Editing a minibinder against the E3 ubiquitin-protein ligase CHIP

The target is the E3 ubiquitin-protein ligase CHIP: PVEKMASSPEKSSSAQEHKEQGNRLFLSRKYQEATTCYSKAINRNPSVAVYYTNRALCYVKLQQYDKALADCKHALELDSQSVKDKYLMDMDELFSQVDEKRKKREIPDYLCGKISFELMREPCITPSGITYDRKDIEEHLQRVGHFDPVTRSPLTQDQLIPNLAMKEVIDAFILENGWVEDY

The starting binder is: MTKEEKLKKRQEELKELFDEIKALPNLTPTEFIFLYFGLIVMIVLDLLDDEGNDELYEFGFKDMKEYVKSLK

Backbone model:
């Protein structure tokens, strides 16, 4: 009793059913559930490029861009060379541009001011130990009141001390990340 | 519409969408990443499309066009 029951047509049919259920969920904007269905289709037939492109579209909607990119690259590896030749150069350039901008748009939280939460340009520290961008804290003192917005302690403009160590770190970050000046 | 006519129409639509996205001023990082990754996936989906995906493509394309319009 060593006969093995392998049914490629039924296995393919089950994968197609999972894909179709995934499509229905996508059209209902249930993107996470759709990825589950596409993953089931892939498990049944991992050589079908369309299952990966459909899942990648879900991952974009879920803002999981690394997973979307991986699925797109895998789908292109599975497809025929002739289809890829039509868009290959433009696609590689587009992937490169998007990936480069994505990496460059990550600003560490510790370089961001506590009012605007943007990269500080002129960091200054209060007696309470909180660092703000000078433009933000001066506007606060002028328009809102004479207190530290985080600690609520009394604060006047002459108590703001330049945070020179932080300034050096920020300047180094900007030097290595020139895209920051495009905002 | 023939399969080849559909493919050519979609390529023209995606190129036009790409041009519209390039023309948008002052995209936030989140908007930029969403639009460009969305466009990449739509292009790959179109390149690898079969008959079973027409509704998915049309829904995704319309959704992106409406999003771009909202940013203008």
């Amino acid at each position: 009793p060593v006969e093995k029951m392998a049914s490629s047509p039924e296995k393919s049919s089950s994968a197609q059913e999972h894909k179709e259920q995934g499509n229905r969920l996508f059209l209902s904007r249930k993107y996470q559930e759709a990825t589950t269905c596409y993953s089931k289709a892939i498990n049944r037939n991992p050589s079908v490029a369309v299952y990966y492109t459909n899942r990648a579209l879900c991952y974009v909607k879920l803002q999981q861009y690394d997973k979307a990119l991986a699925d797109c690259k895998h789908a292109l590896e599975l497809d025929s060379q002739s289809v890829k030749d039509k868009y290959l150069m433009d696609m590689d350039e587009l992937f490169s541009q998007v990936d480069e901008k994505r990496k460059k748009r990550e600003i560490p939280d510790y370089l961001c001011g506590k009012i605007s939460f943007e990269l500080m340009r002129e960091p200054c520290i209060t007696p309470s130990g909180i660092t703000y961008d000078r433009k933000d804290i001066e506007e606060h003192l002028q328009r809102v009141g004479h207190f530290d917005p985080v600690t609520r302690s009394p604060l006047t403009q002459d108590q703001l001390i330049p945070n020179l160590a932080m300034k050096e770190v920020i300047d180094a970050f900007i030097l290595e990340n020139g895209w920051v000046e495009d905002y | 519409m023939t399969k080849e006519e559909k493919l050519k129409k979609r390529q023209e639509e995606l190129k036009e969408l790409f041009d519209e996205i390039k023309a948008l001023p002052n995209l936030t990082p989140t908007e930029f990443i969403f639009l460009y990754f969305g466009l990449i996936v739509m292009i790959v989906l179109d390149l690898l499309d079969d008959e079973g995906n027409d509704e998915l493509y049309e829904f995704g394309f319309k959704d992106m066009k409406e999003y771009v319009k909202s940013l203008k």

All structures here are predicted, and every binding outcome is inferred from them rather than measured.

For G38->L/N53->S, the predicted outcome is a loss of affinity against the starting binder, which remains the running best. L38 settles against the target's V60, but S53, in a binder loop, lacks the hydrogen bonds N53 makes to the target's N23 and N54. Serine may be too short, though neither edit is tested alone.

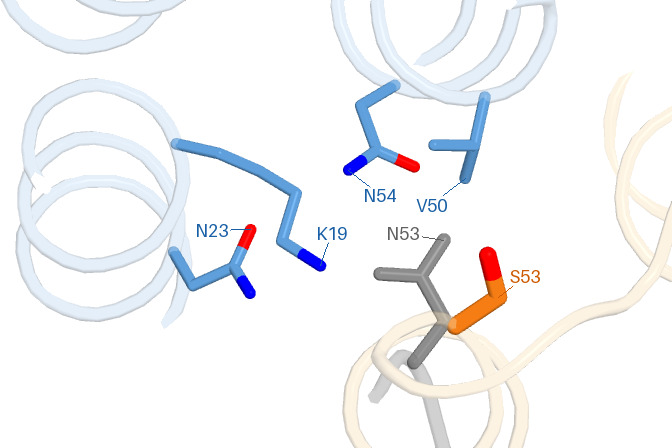
N53->S near the target's K19, N23, V50 and N54, with the old side chain gray, the new one orange and target residues blue. Throughout, dashed lines are the polar contacts of just the one model drawn; the text follows the consensus of the predictions, so the two can differ.

L48->I on the binder raises predicted binding, and this design becomes the running best. At the end of helix 2, isoleucine keeps leucine's contacts with the target's A75 and D79 and adds A49, V50 and T53. Branching closer to the backbone probably suits this patch of small side chains.

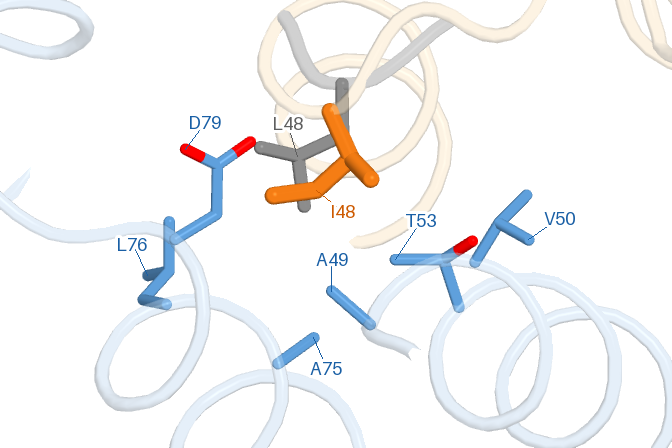
L48->I among the target's A49, V50, T53, A75, L76 and D79.

The affinity computed for E12->D/L45->Q/G52->P shows a steep decline from the running best. The binder docks differently, and position 45 leaves the target's T53 to graze S82, V83, K84 and Y87. Binder position 12 has no lasting contact either way, while P52 loses glycine's faint touch on the target's K19 and N23. A polar group on the packing face or a stiffened loop could be responsible.

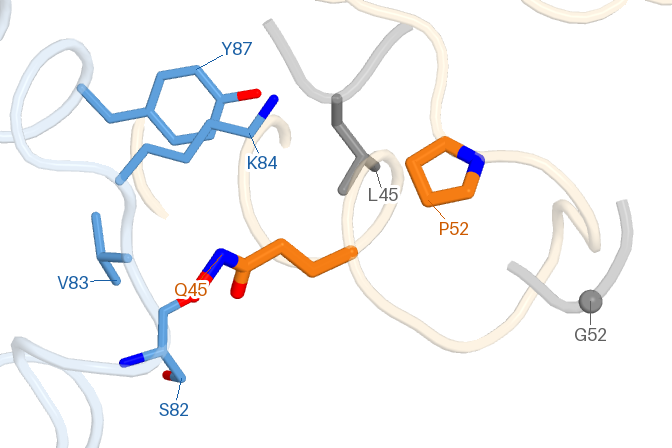
L45->Q and G52->P, with the old binder overlaid on the new pose and the target's S82, V83, K84 and Y87 drawn.

Introduced into the running best, I33->M/L47->I is a predicted improvement and is carried forward. On helix 2, I47 adds the target's L76 to an existing contact with Y87, while M33 keeps the target's Y65 but gives up R105. The binder's F34 also gains a backbone hydrogen bond to that Y65. Fuller hydrophobic packing may help, but the edits share the credit.

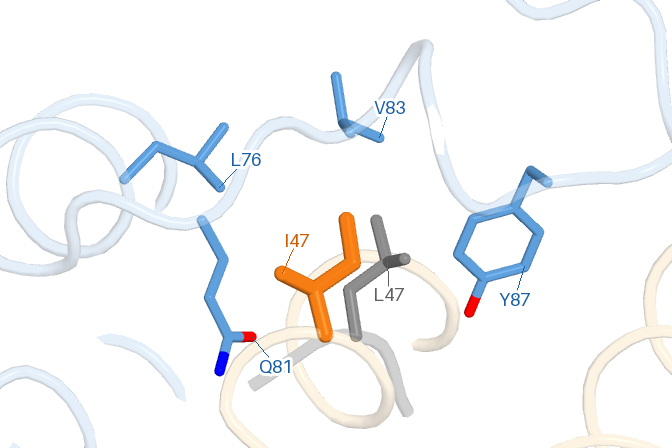
L47->I beside the target's L76, Q81, V83 and Y87.

With T30->Q/F37->A/I43->M, the prediction is a gain of affinity, giving a new running best. Q30 hydrogen-bonds to the target's Q63 and Y65, which threonine hardly reaches. The longer M43 extends from the target's Y87 and M91 to L94. A37 keeps the target's Y65 but surrenders L69 and V98, so the gain could come despite that edit.

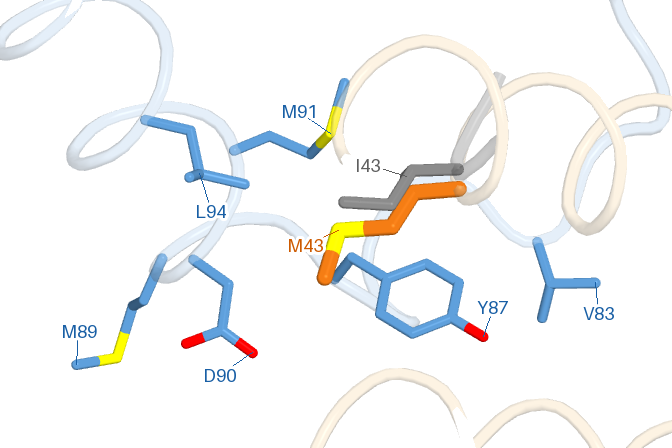
I43->M with the target's V83, Y87, M89, D90, M91 and L94.

A37->I/L45->F lifts modelled binding above the running best and takes its place. I37 recovers the target's V98, and the broad ring of F45 adds the target's N54 to T53 and L57. Both plausibly fill space along helix 2. The binder's Q30 loses its hydrogen bonds, so these appear dispensable.

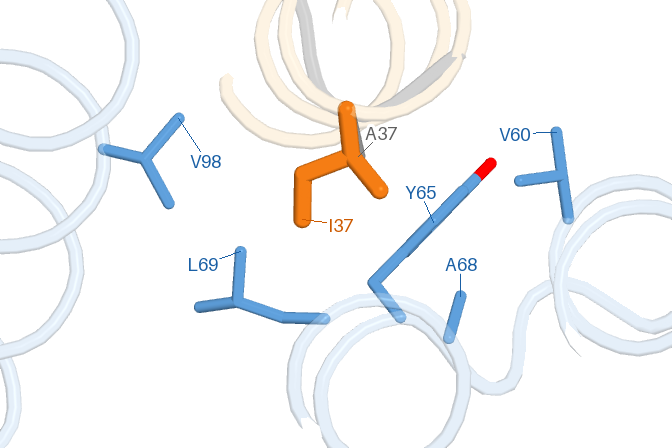
A37->I among the target's V60, Y65, A68, L69 and V98.

Computed affinity for D63->P shows no real departure from the running best, and the edit is not kept. Helix 3 loses its salt bridge to the target's K61, although the binder's F59 gains a backbone hydrogen bond to that lysine. The salt bridge seems replaceable.

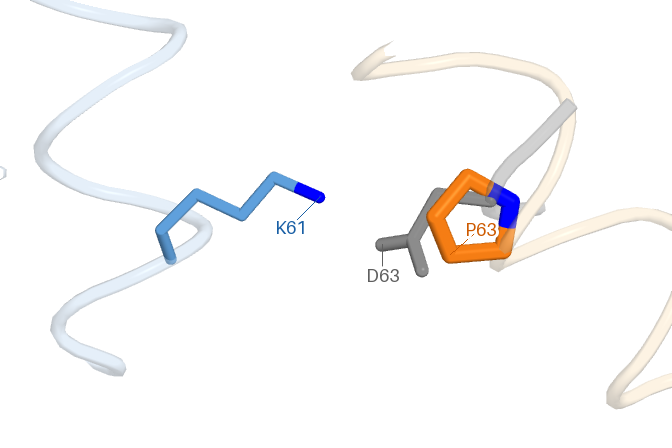
D63->P next to the target's K61.

In this binder, I47->Q/I48->M/N53->S is an expected setback for binding. M48 touches more of the target than isoleucine does, but polar Q47 no longer rests on the target's L76, V83 and Y87. S53 again forfeits the loop's hydrogen bonds. These losses probably outweigh any added packing.

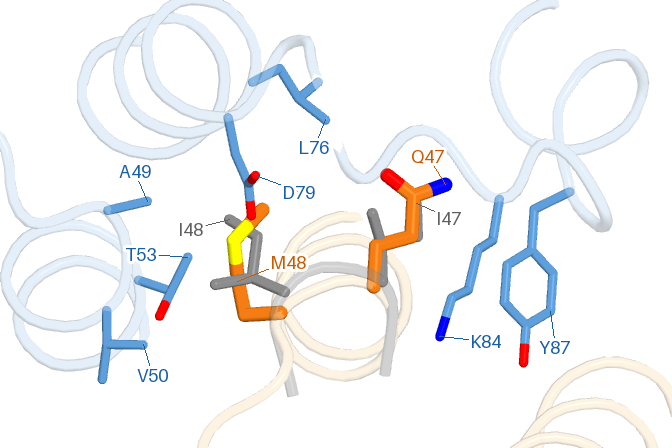
I48->M and I47->Q with the target's A49, V50, T53, L76, D79, K84 and Y87.

For K15->L/E55->L, the predicted outcome is a large loss of affinity. On helix 1, L15 loses the contact that lysine's long chain makes with the target's Y87. On helix 3, L55 meets the target's L27 just as glutamate does. Some helix 2 contacts also disappear, but these changes do not clearly explain so large a drop.

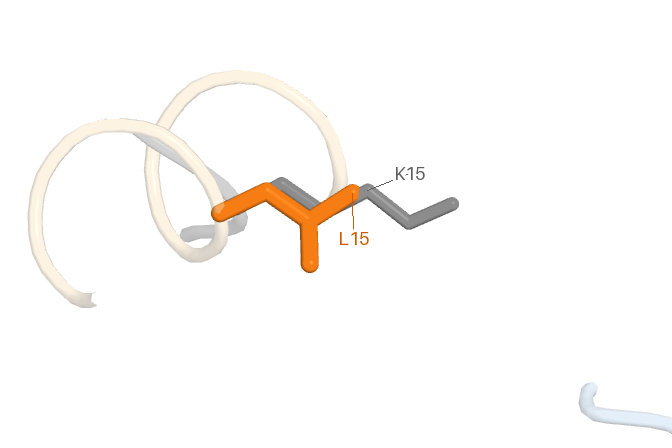
K15->L, with the old binder overlaid on the new pose and no target residue near enough to draw.

D63->W sends predicted binding far below the running best. Tryptophan trades the salt bridge with the target's K61 for packing against V60, and distant contacts with the target's Y87 and E93 are lost. Since proline also removes the bridge without penalty, bulk that disturbs the binder's seating is the likelier cause.

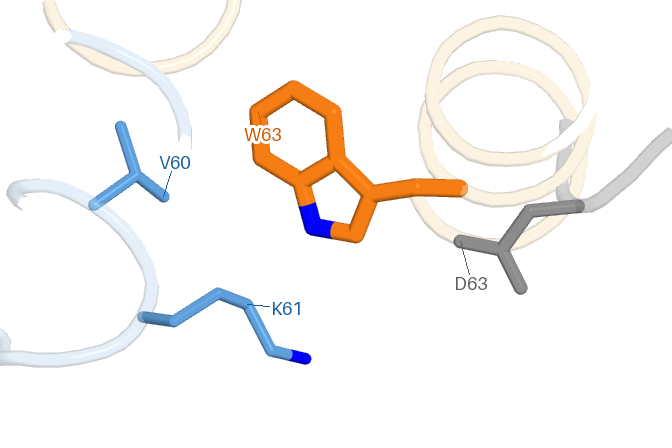
D63->W beside the target's V60 and K61.

The affinity modelled for L39->M/E55->R is about level with the running best, which stays. M39 still lies against the target's L94, and R55 against its L27. Tolerance of a charge reversal suggests that position 55 contributes mainly through the carbon stretch of its side chain.

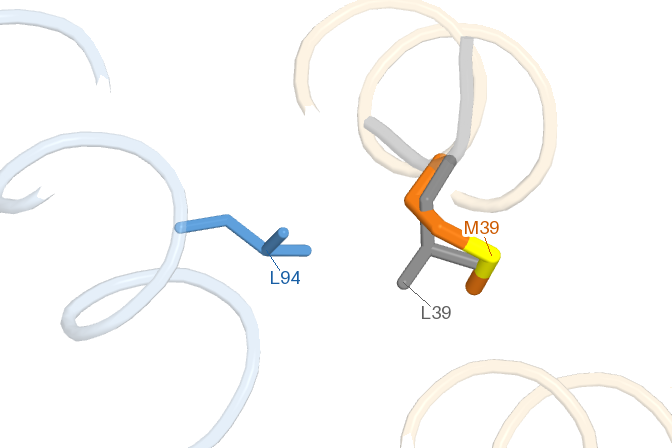
L39->M against the target's L94.

Introduced alone, I47->E is a predicted setback for binding. Glutamate keeps the target's V83 and forms a salt bridge with K86, but lets go of L76 and Y87. An exposed charge pair apparently cannot repay that lost hydrophobic packing.

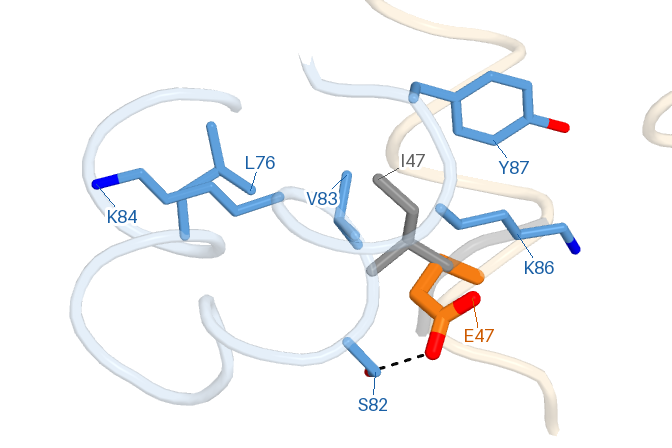
I47->E among the target's L76, S82, V83, K84, K86 and Y87.

With F45->Y, the prediction is a large loss of affinity. The ring still contacts the target's T53 and L57, and tyrosine hydrogen-bonds to N54. Elsewhere, the binder's D46 loses its salt bridge to the target's K86, and F18 and Y36 of the binder each lose a contact. The added hydroxyl may crowd a snug site or be costly to bury.

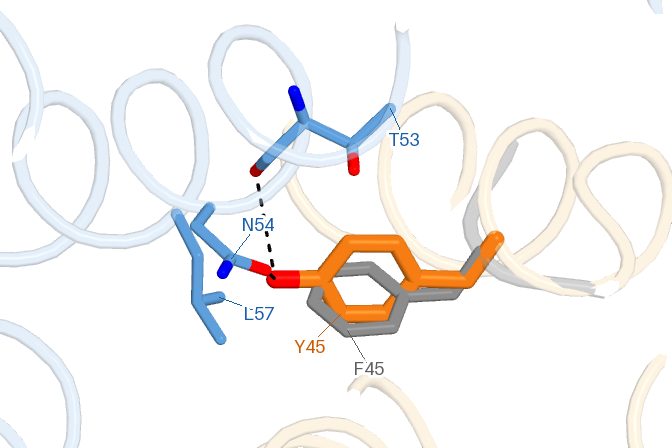
F45->Y with the target's T53, N54 and L57.

F32->L/L39->T brings computed binding down relative to the running best. Phenylalanine spans the target's Q97, V98 and K101, whereas leucine reaches only K101, and T39 loses the target's L94. Both smaller side chains probably leave this flank of helix 2 underpacked.

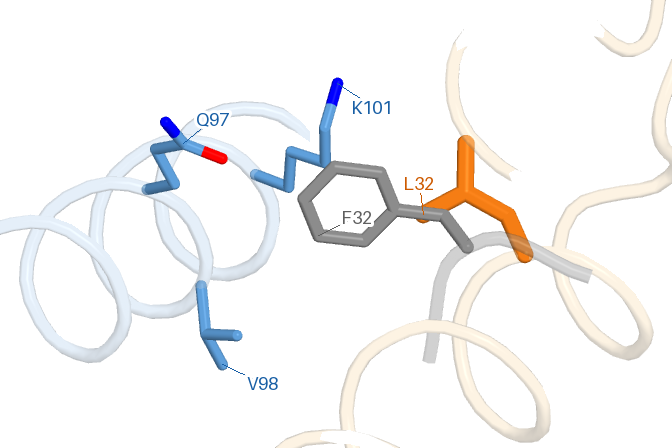
F32->L near the target's Q97, V98 and K101.

Predicted affinity for F32->K/M33->L/I47->D shows a sharp decline from the running best. The binder shifts, putting K32 against the target's hydrophobic F95 and V98, and L33 against Y65 and L69. D47 holds none of isoleucine's contacts. This fits the earlier polar edits at 47, although lysine may also contribute.

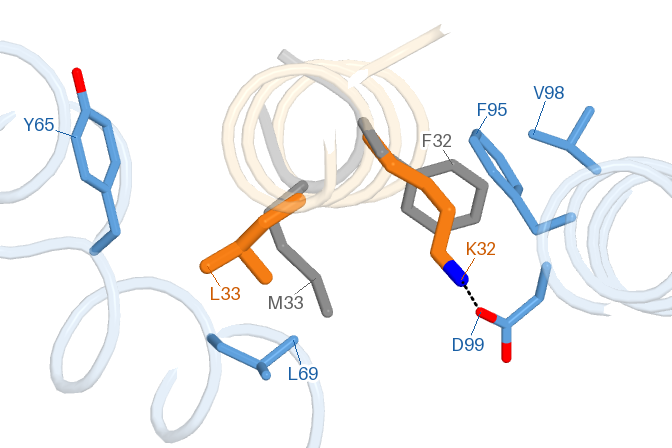
F32->K and M33->L, with the old binder overlaid on the new pose and the target's Y65, L69, F95, V98 and D99 drawn.

Placed in the running best, Q11->E/I37->F is a major setback for modelled binding. On helix 1, E11 stays against the target's K86 and Y87 but loses the hydrogen bond to the K86 backbone, plausibly because glutamate lacks an amide donor. F37 adds the target's L69, while the binder's F32 and F34 lose the target's V98 and Y65, respectively. Crowding is possible, but the two effects cannot be separated.

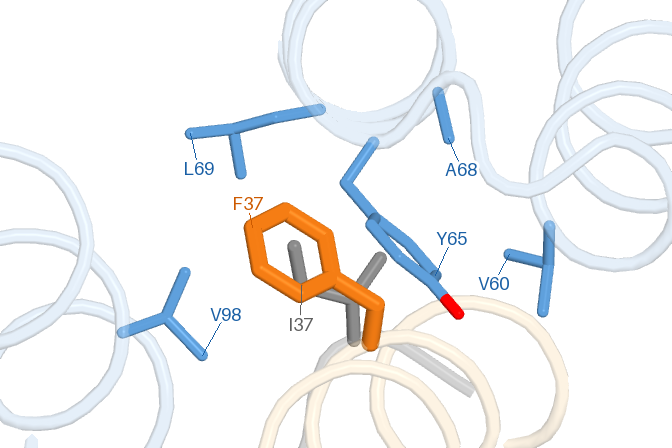
I37->F among the target's V60, Y65, A68, L69 and V98.

The overall best is the design reached with A37->I/L45->F. It carries T30->Q/I33->M/F37->I/I43->M/L45->F/L47->I/L48->I relative to the start, and is predicted to bind far better, with a confidently modelled interface.

Its sequence is: MTKEEKLKKRQEELKELFDEIKALPNLTPQEFMFLYIGLIVMMVFDIIDDEGNDELYEFGFKDMKEYVKSLK

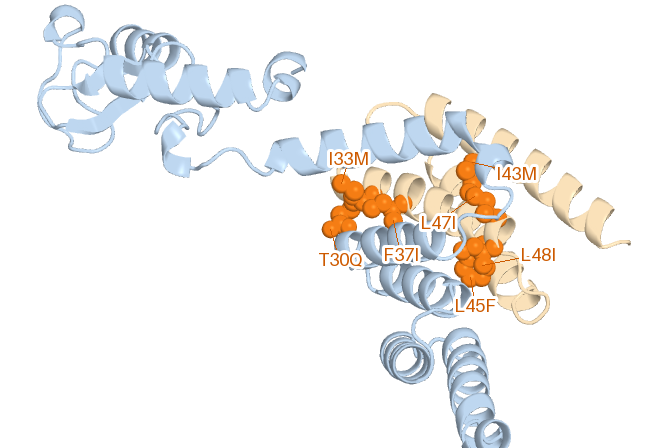
The whole final complex, with the target pale blue, the binder pale orange and side chains that differ from the start as orange spheres.

Against CHIP, the predictions favor a largely hydrophobic helix 2. Single edits give the clearest support: isoleucine over leucine at 48, by the target's A49 and V50; isoleucine over glutamate at 47, against L76, V83 and Y87; and phenylalanine over tyrosine at 45, against T53, N54 and L57. Combined edits suggest an aromatic at binder position 32, isoleucine at 37, leucine or methionine at 39, and methionine at 33 and 43. The binder's I40, V41 and V44 fill the center around the target's C72, but are never varied.

At the edges, the predictions lean toward keeping the binder's Q11 and K15 by the target's Y87, and its N53 for hydrogen bonds to the target's K19, N23 and N54. They disfavor polar side chains at binder positions 45 and 47 and tryptophan at 63, and they do not reliably reward a new hydrogen bond or salt bridge when existing contacts are lost.